Target, a rhodanese domain-containing protein from Campylobacter: MRKILLLGAAAAMAFAEISTVQVSPEAIKNYEQIVDIRTPAEWMETGVIKGAKTITFNATDKEGFLNELKANVDLKKPVALICRSGRRSAAAAMMIDSPELNIINLDGGMGSLINQGYKTTPYQK

Starting antibody Fv (each chain numbered sequentially, with H: marking heavy, L: light and no prefix the target): VH: QVQLVQSGAEVKKPGASVKVSCKAFGYTSTSYFIHWVRQAPGQGLEWVGWIRLYRGMTNYAQKFQGRVTMTRDTSISTAYMELSRLRSDDTAVYYCARNLDGSLATGIWGQGTMVTVSS VL: DIQMTQSPSSVSASVGDRVTIACRASESLDLFLNWYQQRPGKAPQLLIYAASILHSGVPSRFSGSGSGTDFTLTINSLQPEDFATYYCQQTILTPYTFGGGTKLEIK

Computed backbone of the complex, before any changes:
Amino acid sequence: MRKILLLGAAAAMAFAEISTVQVSPEAIKNYEQIVDIRTPAEWMETGVIKGAKTITFNATDKEGFLNELKANVDLKKPVALICRSGRRSAAAAMMIDSPELNIINLDGGMGSLINQGYKTTPYQK
Amino acid sequence: QVQLVQSGAEVKKPGASVKVSCKAFGYTSTSYFIHWVRQAPGQGLEWVGWIRLYRGMTNYAQKFQGRVTMTRDTSISTAYMELSRLRSDDTAVYYCARNLDGSLATGIWGQGTMVTVSS
Amino acid sequence: DIQMTQSPSSVSASVGDRVTIACRASESLDLFLNWYQQRPGKAPQLLIYAASILHSGVPSRFSGSGSGTDFTLTINSLQPEDFATYYCQQTILTPYTFGGGTKLEIK
Repeated sequence: MRKILLLGAAAAMAFAEISTVQVSPEAIKNYEQIVDIRTPAEWMETGVIKGAKTITFNATDKEGFLNELKANVDLKKPVALICRSGRRSAAAAMMIDSPELNIINLDGGMGSLINQGYKTTPYQK
Repeated sequence: QVQLVQSGAEVKKPGASVKVSCKAFGYTSTSYFIHWVRQAPGQGLEWVGWIRLYRGMTNYAQKFQGRVTMTRDTSISTAYMELSRLRSDDTAVYYCARNLDGSLATGIWGQGTMVTVSS
Repeated sequence: DIQMTQSPSSVSASVGDRVTIACRASESLDLFLNWYQQRPGKAPQLLIYAASILHSGVPSRFSGSGSGTDFTLTINSLQPEDFATYYCQQTILTPYTFGGGTKLEIK
């Protein structure tokens, strides 16, 4: 992690970093903005984290995904991404990462979270 | 247009190190990854790792962990790959490549740097 | 690591032929699958990313299809410049492994 204080009047400029966090029922309580990037079929199969936004990540359309994020979350705050196992969410985080965003990848995904006893909320359109 | 130009061929003895450079022309953004991919003579492509330019964050294939170091100097738009404790089976052409905007696929490739390791 | 298996390892074909090349992954890739062409003595060049999206400047006779674990590259109406080696690559999980390659030779 590198922080640079640049130029005269003082505001510290910090560059955003991709963070990876091992998912658990306890860890998700630290994130007010969780986005489940799986497919609708996957949401229906397992349910979702209570309060999570449901936005499918399409690897062919980064810009569409960013537009959906902007419409559903505050991009000035941390955004935690979750998928089935952590693979899609890691790839998505790397594709969208920029100095202006604070993206967290929840590694282990919904699979790990459910195996740890988390009770999901049924998906509703 | 965007172009990646690599340093020239190297001949090394076993146990030495080599440092290959990859200079970018035609863009100033640091939001890209530089990937390193090698190809032994007559063989397929092997991914070595990547470096994220704006933060210097790296990820290496496990077989190179502990022997490879990727760095960059954004002031001259140059990425580097250093491979230490060279063995004869490290003989290969080493490519740098940059990802496309909106994809992790590598759309821009350097010309390759032949590294020969011989006793 | 995700293993990438290409088939066939080589194919002989004539100009004007249709050729298909298969790539199989040991784990689901979703759409994180890319195709590259490498002419002898040259660096690889990207053909297709995200399984089916043609890279800028790639002729429309190239197409990609598939998702999950099974993918194909198709070349319609083969041209002399298409005789090269073709590689698939996954980019869902590091290390971003390549298939073993398919050499396309003139018959």

Every structure and binding outcome described here is a computational prediction, not a measurement.

True or false: relative to the starting design, H:Y54→E/L:D30→Y would favor binding to the target?

Result: False; it is predicted to disfavor binding greatly. In the starting design, H:Y54 in CDR-H2 rests on P99 in a target loop, and L:D30 in CDR-L1 lies against R88 in a helix. The variant cannot be placed reliably on the target. Trading a ring that suits proline for a charge may hurt, as may removing an acid beside arginine. Neither mutation is kept.

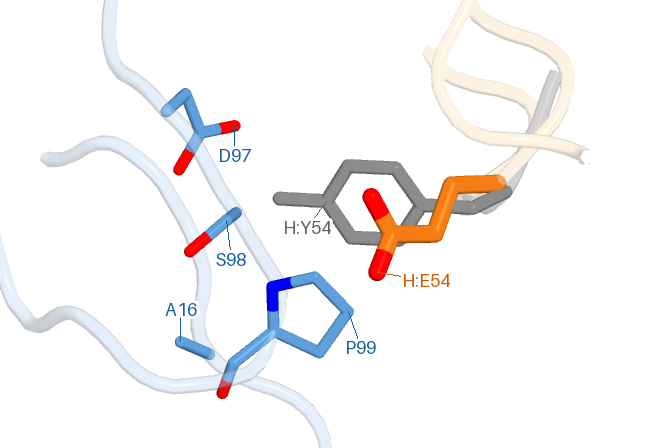
H:Y54→E is laid onto the earlier design's pose, with the old side chain gray, the new one orange and target residues A16, D97, S98 and P99 blue. Dashes in these pictures mark polar contacts in a single prediction; the description keeps to bonds found in a majority of the models.

Does L:Y96→W make this antibody a weaker binder?

Result: Not weaker; it is predicted to be stronger, in fact. The tyrosine in CDR-L3 only grazes M94 on a target helix, whereas tryptophan sits firmly against it. The broader ring probably gives the flexible, nonpolar methionine a better surface. That seems to outweigh losing the hydrogen bond from H:R52 to the D97 backbone and the contact between L:D30 and R88. This becomes the best design so far.

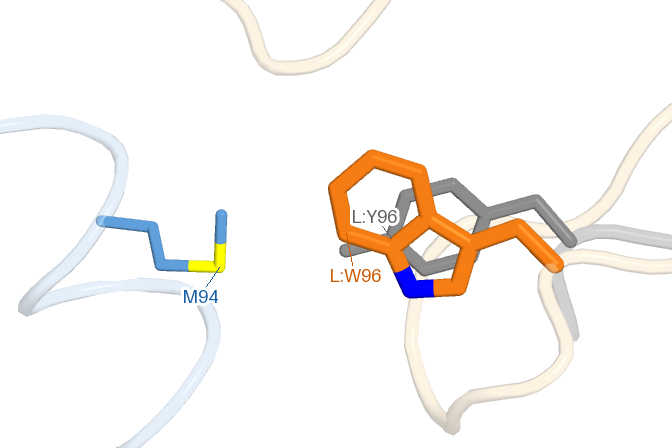
L:Y96→W is shown with target residue M94.

Is the H:R52→V/H:Y54→V variant a stronger binder than the best design so far?

Result: No, it is modelled as a weaker binder. H:R52 in CDR-H2 forms a salt bridge with D97 and leans on I18, while valine is uncharged and scarcely reaches either. The valine at H:54 still meets P99, as the tyrosine did. The lost salt bridge is therefore the likelier cause, although the mutations are not tested separately. Both are dropped.

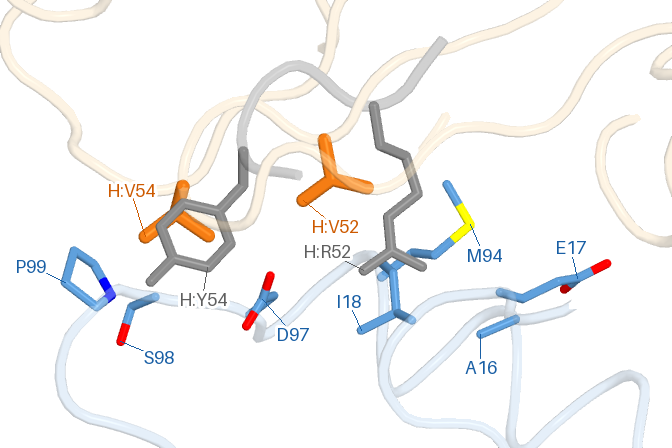
H:R52→V/H:Y54→V is shown with target residues including I18, D97 and P99.

How would binding shift if the antibody took on H:R52→L/L:L31→Y?

Result: It is predicted to weaken sharply, and the variant is set aside. Leucine cannot reproduce the charge pairing of H:R52 with D97. In CDR-L1, L:L31 just brushes N58, A59 and T60, and a bulkier tyrosine might crowd that loop. With no dependable model of the new complex, both explanations remain inferences.

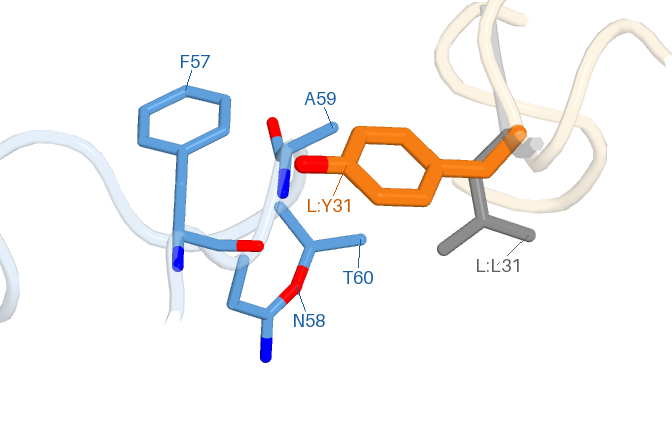
L:L31→Y is laid onto the earlier design's pose beside target residues F57, N58, A59 and T60.

What happens to affinity when H:S31→D is introduced?

Result: Predicted affinity falls. The serine in CDR-H1 lightly touches D97, S98 and P99, while aspartate keeps only a faint contact with P99. H:R52 regains its hydrogen bond to the D97 backbone, but this does not compensate. An added negative charge near the acidic D97 is a plausible penalty, and the serine stays.

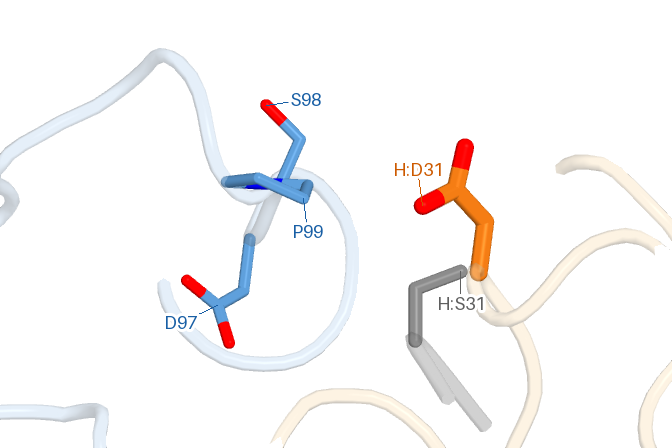
H:S31→D is shown with target residues D97, S98 and P99.

What does H:R52→W/L:E27→D do to binding?

Result: It severely impairs predicted binding and is not kept. Both original residues make salt bridges, H:R52 with D97 and L:E27 in CDR-L1 with R87. Tryptophan replaces a positive charge with bulk, and aspartate keeps its charge but has a shorter reach. Both bridges may suffer, though the variant's position on the target is too uncertain to tell.

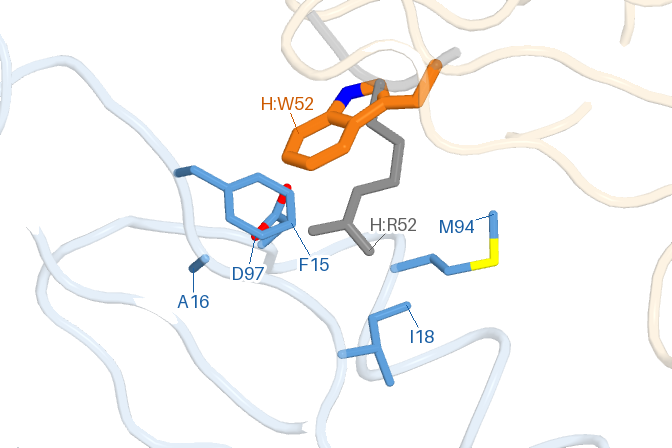
H:R52→W is shown with target residues including I18, M94 and D97.

True or false: relative to the best design so far, L:L31→S/L:F32→W would favor binding?

Result: False; computed binding is far worse. L:L31 is peripheral, but L:F32 nestles among F57 and A59 from a loop and A91 and M95 from a helix. This nonpolar patch may fit a phenyl ring and lack room for tryptophan. No trustworthy bound structure emerges to confirm that or to clear the serine of blame, and both mutations are discarded.

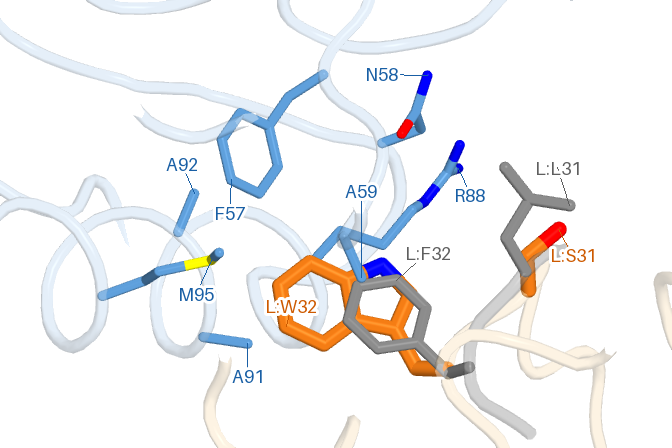
L:L31→S/L:F32→W is shown with target residues including F57, A59, A91 and M95.

Would H:L104→Y make the antibody a weaker binder?

Result: Yes, a much weaker one in the prediction. H:L104 in CDR-H3 presses against A91, M94 and M95, a hydrophobic helical surface well matched to leucine. This mutation alone leaves the antibody without a convincing placement, which suggests that the longer, stiffer tyrosine and its polar hydroxyl do not fit. The leucine is retained.

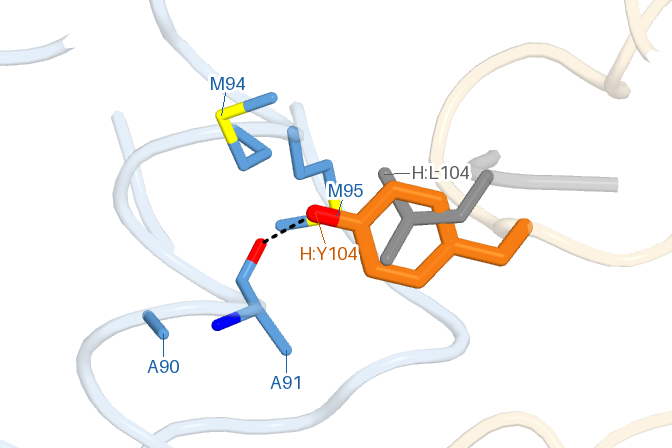
H:L104→Y is shown with target residues A90, A91, M94 and M95.

Is the L:F32→E/L:I53→T variant a stronger binder?

Result: No, it is expected to be far weaker and is left behind. Glutamate would bring a charge into the nonpolar patch around L:F32, where shedding water is probably costly. Threonine would also shrink the surface that L:I53 in CDR-L2 offers to T60. The new contacts cannot be modelled with confidence, and each mutation's share is unknown.

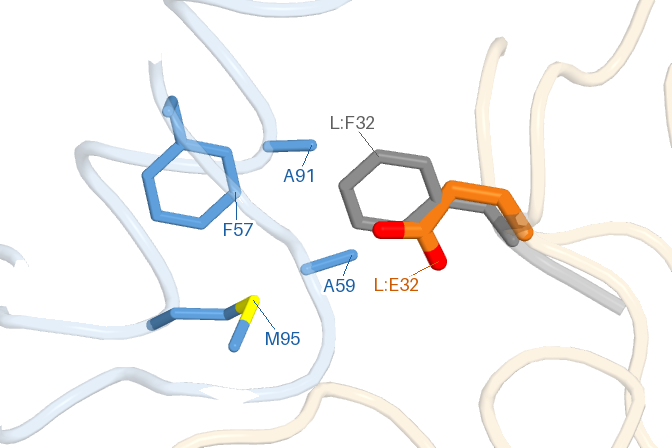
L:F32→E is laid onto the earlier design's pose among target residues F57, A59, A91 and M95.

How would binding change with L:I92→W/L:L93→D?

Result: It is predicted to weaken greatly. L:I92 and L:L93 in CDR-L3 both lie against R87, whose long side chain offers nonpolar surface as well as charge. An aspartate nearby might seem attractive, yet the variant has no well-defined bound arrangement. Medium-sized aliphatic residues may simply cradle this arginine better, and both originals stay.

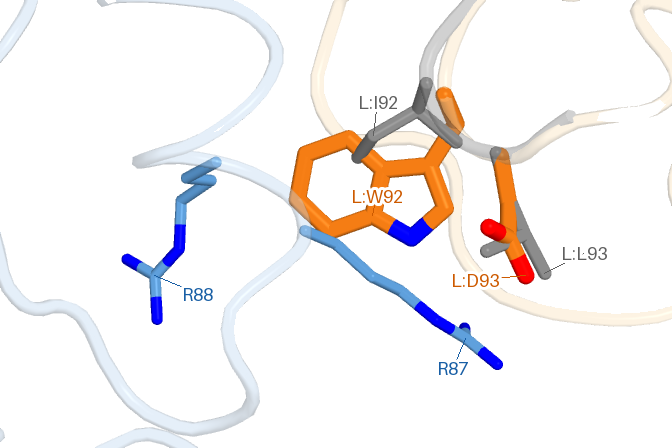
L:I92→W/L:L93→D is laid onto the earlier design's pose beside target residues R87 and R88.

What happens to affinity when the antibody receives H:I34→N/H:M57→D?

Result: Predicted affinity rises by a large margin. Position H:34 in CDR-H1 has no consistent target contact before or after, and the aspartate in CDR-H2 gives up the methionine's glancing contact with E17 and I18. New contacts appear elsewhere, as H:Y32 settles against D97, S98 and P99. The effect therefore looks indirect, perhaps through the shape of the heavy-chain loops, and cannot be credited to either mutation alone. The variant becomes the best design so far.

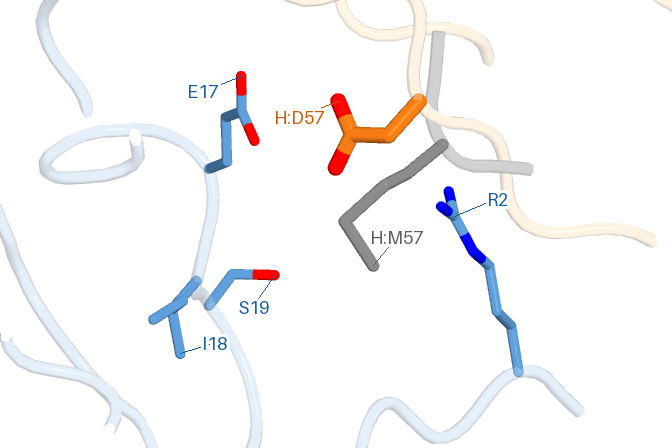
H:M57→D is shown with target residues R2, E17, I18 and S19.

What effect does H:Y32→W/H:R52→N have on binding?

Result: It impairs modelled binding heavily. Where H:Y32 spans D97, S98 and P99, tryptophan holds only P99. H:R52 has a hydrogen bond to S19 and a salt bridge with D97, which asparagine replaces with a hydrogen bond to D97. H:R55 takes up a salt bridge with D97 but loses its bond to the E17 backbone. That substitute bridge apparently cannot cover the losses, and the variant is dropped.

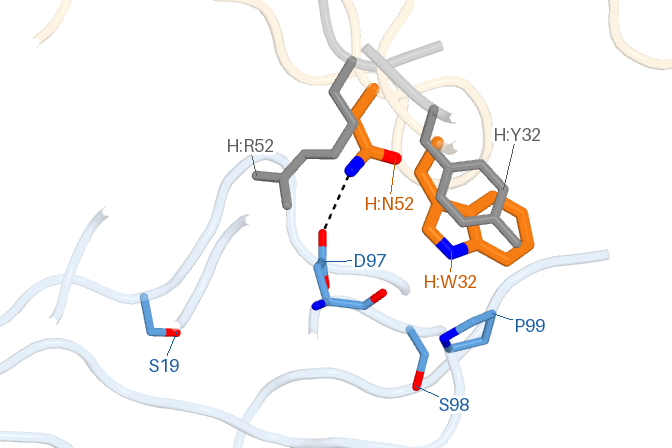
H:Y32→W/H:R52→N is shown with target residues S19, D97, S98 and P99.

True or false: relative to the best design so far, H:D57→G would favor binding?

Result: False; it is computed to disfavor binding strongly. The aspartate makes no lasting contact with the target, and glycine merely skims E17. Its neighbors suffer, however: H:R52 loses its hydrogen bond to S19, and H:R55 no longer rests on E17 or bonds to its backbone. Aspartate may help orient these arginines, or glycine may make CDR-H2 too flexible. H:D57 stays.

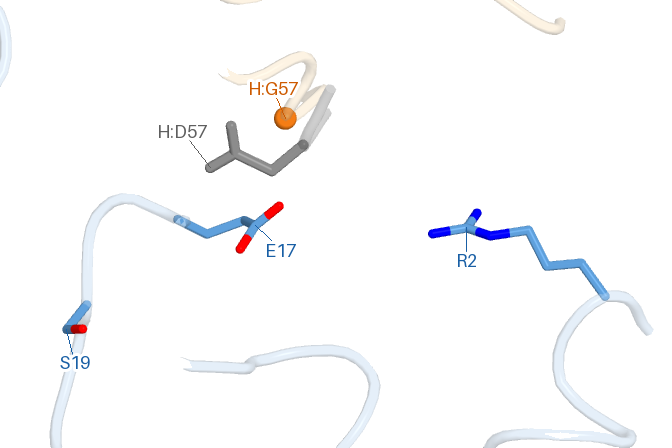
H:D57→G is shown with target residues R2, E17 and S19.

Does H:F33→G/L:F32→V make for a weaker binder?

Result: Yes, it is predicted to be far weaker. H:F33 in CDR-H1 covers M94 and D97, whereas glycine hardly reaches M94. Valine at L:32 keeps A59 but lets go of A91. The antibody shifts, with H:Y32 moving from S98 and P99 to M94 and M95, H:W50 meeting A90 and H:Y54 losing its hydrogen bond to D97. The two phenylalanine rings probably help hold the antibody in register, and both stay.

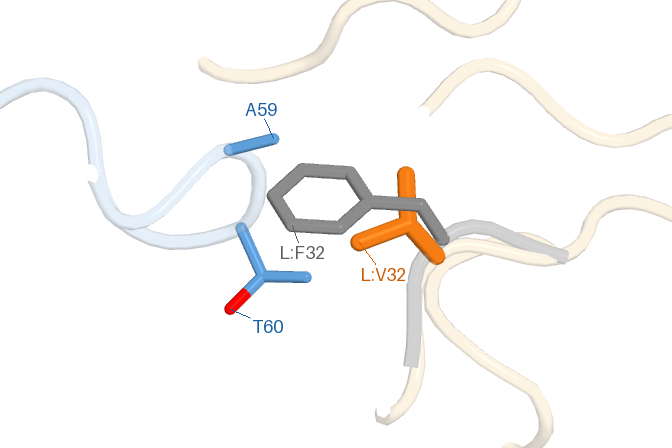
L:F32→V is shown near target residues A59 and T60, with the old binder laid onto the new pose.

Is the H:Y54→H/H:T58→I variant a stronger binder?

Result: No, it is predicted to bind about as well. In the best design so far, H:Y54 lies along D97, S98 and P99, hydrogen bonding to D97 and the S98 backbone. Histidine keeps the D97 bond and the packing with D97 and P99, so a smaller polar ring seems adequate. The S98 contacts go, as does the bond from H:R55 to the E17 backbone, while neither residue at H:58 in CDR-H2 consistently engages the target. Neither mutation is carried forward.

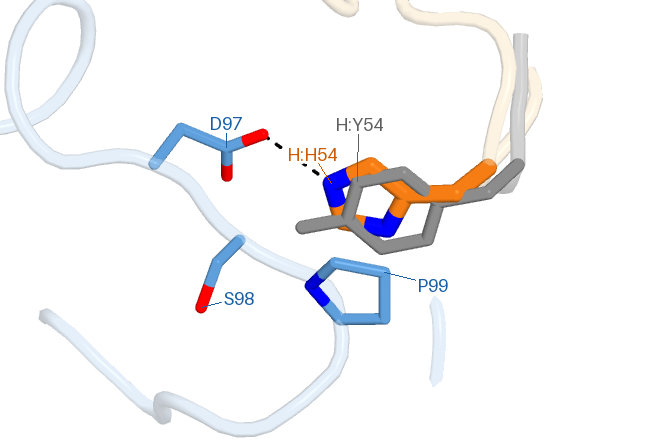
H:Y54→H is shown with target residues D97, S98 and P99.

How would binding shift if the antibody took on L:E27→Y/L:T91→F?

Result: It is expected to weaken greatly. Tyrosine lies against R87 and hydrogen bonds to it, but the salt bridge is gone. Phenylalanine at L:91 in CDR-L3, like threonine, only brushes A91. The antibody moves, bringing L:A50 against A59 and T60 and breaking the bond from H:R52 to S19. Lost charge pairing or added bulk could be responsible, and neither mutation is kept.

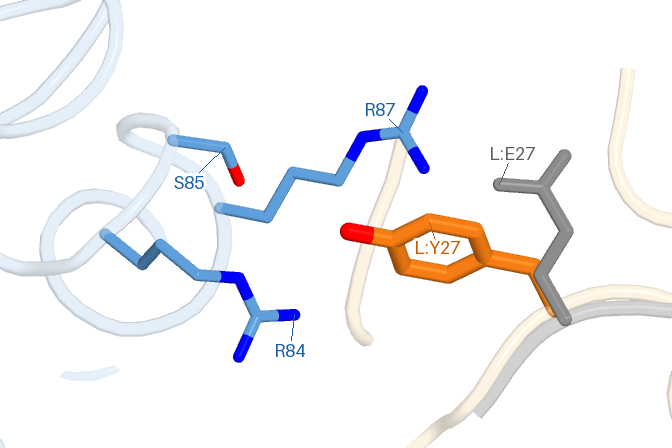
L:E27→Y is shown with target residues R84, S85 and R87.

What happens to affinity when L:L29→V/L:L33→F is introduced?

Result: Predicted affinity rises, and both mutations are carried forward. Neither CDR-L1 position makes a persistent target contact before or after, so the contacts do not explain the gain. Altered packing beneath the loop that presents L:E27 and L:F32 is one possibility.

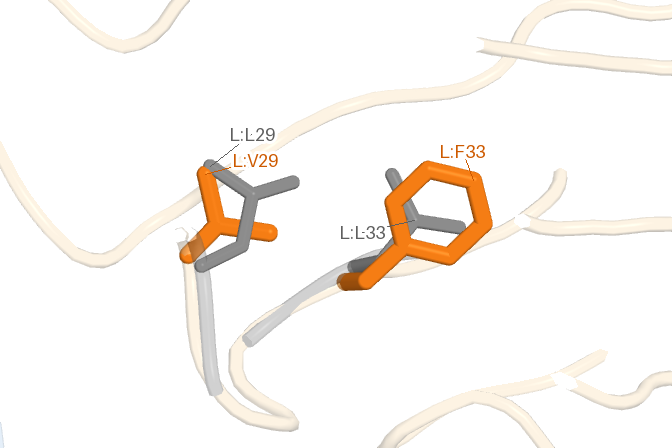
L:L29→V/L:L33→F is shown with no target residue close enough to be drawn.

The best design overall carries H:I34→N/H:M57→D/L:L29→V/L:L33→F/L:Y96→W. It is predicted to bind far better than the start, with a confidently modelled interface.

Its sequence: VH: QVQLVQSGAEVKKPGASVKVSCKAFGYTSTSYFNHWVRQAPGQGLEWVGWIRLYRGDTNYAQKFQGRVTMTRDTSISTAYMELSRLRSDDTAVYYCARNLDGSLATGIWGQGTMVTVSS VL: DIQMTQSPSSVSASVGDRVTIACRASESVDLFFNWYQQRPGKAPQLLIYAASILHSGVPSRFSGSGSGTDFTLTINSLQPEDFATYYCQQTILTPWTFGGGTKLEIK

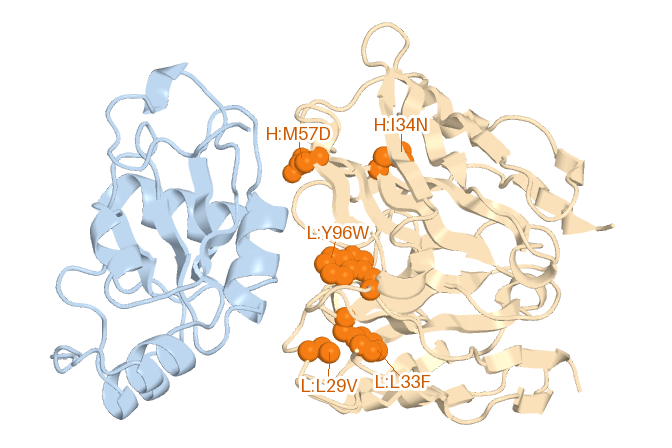
The whole final complex has the target in pale blue, the binder in pale orange and the side chains that differ from the start as orange spheres.

What does this target want from a binder?

The predictions favor well-fitted nonpolar side chains over the helical surface of A91, M94 and M95. Aromatic H:F33, H:W50 and L:W96 gather around M94, leucine suits H:104, and L:F32 links A91 to F57 and A59. Nearby, L:A50 and L:I53 rest on T60.

Around that core, they favor complementary charges: H:R52 with D97, and L:E27 with R87, flanked by aliphatic L:I92 and L:L93. H:D101 also pairs with K62 in the final model, though no variant tests it. The loop from D97 to P99 suits rings, with tyrosine at H:32 and tyrosine or histidine at H:54. Supporting positions count too, with H:N34 alongside H:D57, and L:V29 alongside L:F33, favored despite making no consistent direct contact.

The predictions argue against tyrosine at H:104, aspartate at H:31 and glycine at H:57. On the less direct evidence of paired mutations, they also discourage replacing H:R52 or L:E27, removing the ring from H:33 or H:54, and enlarging, shrinking or charging L:F32.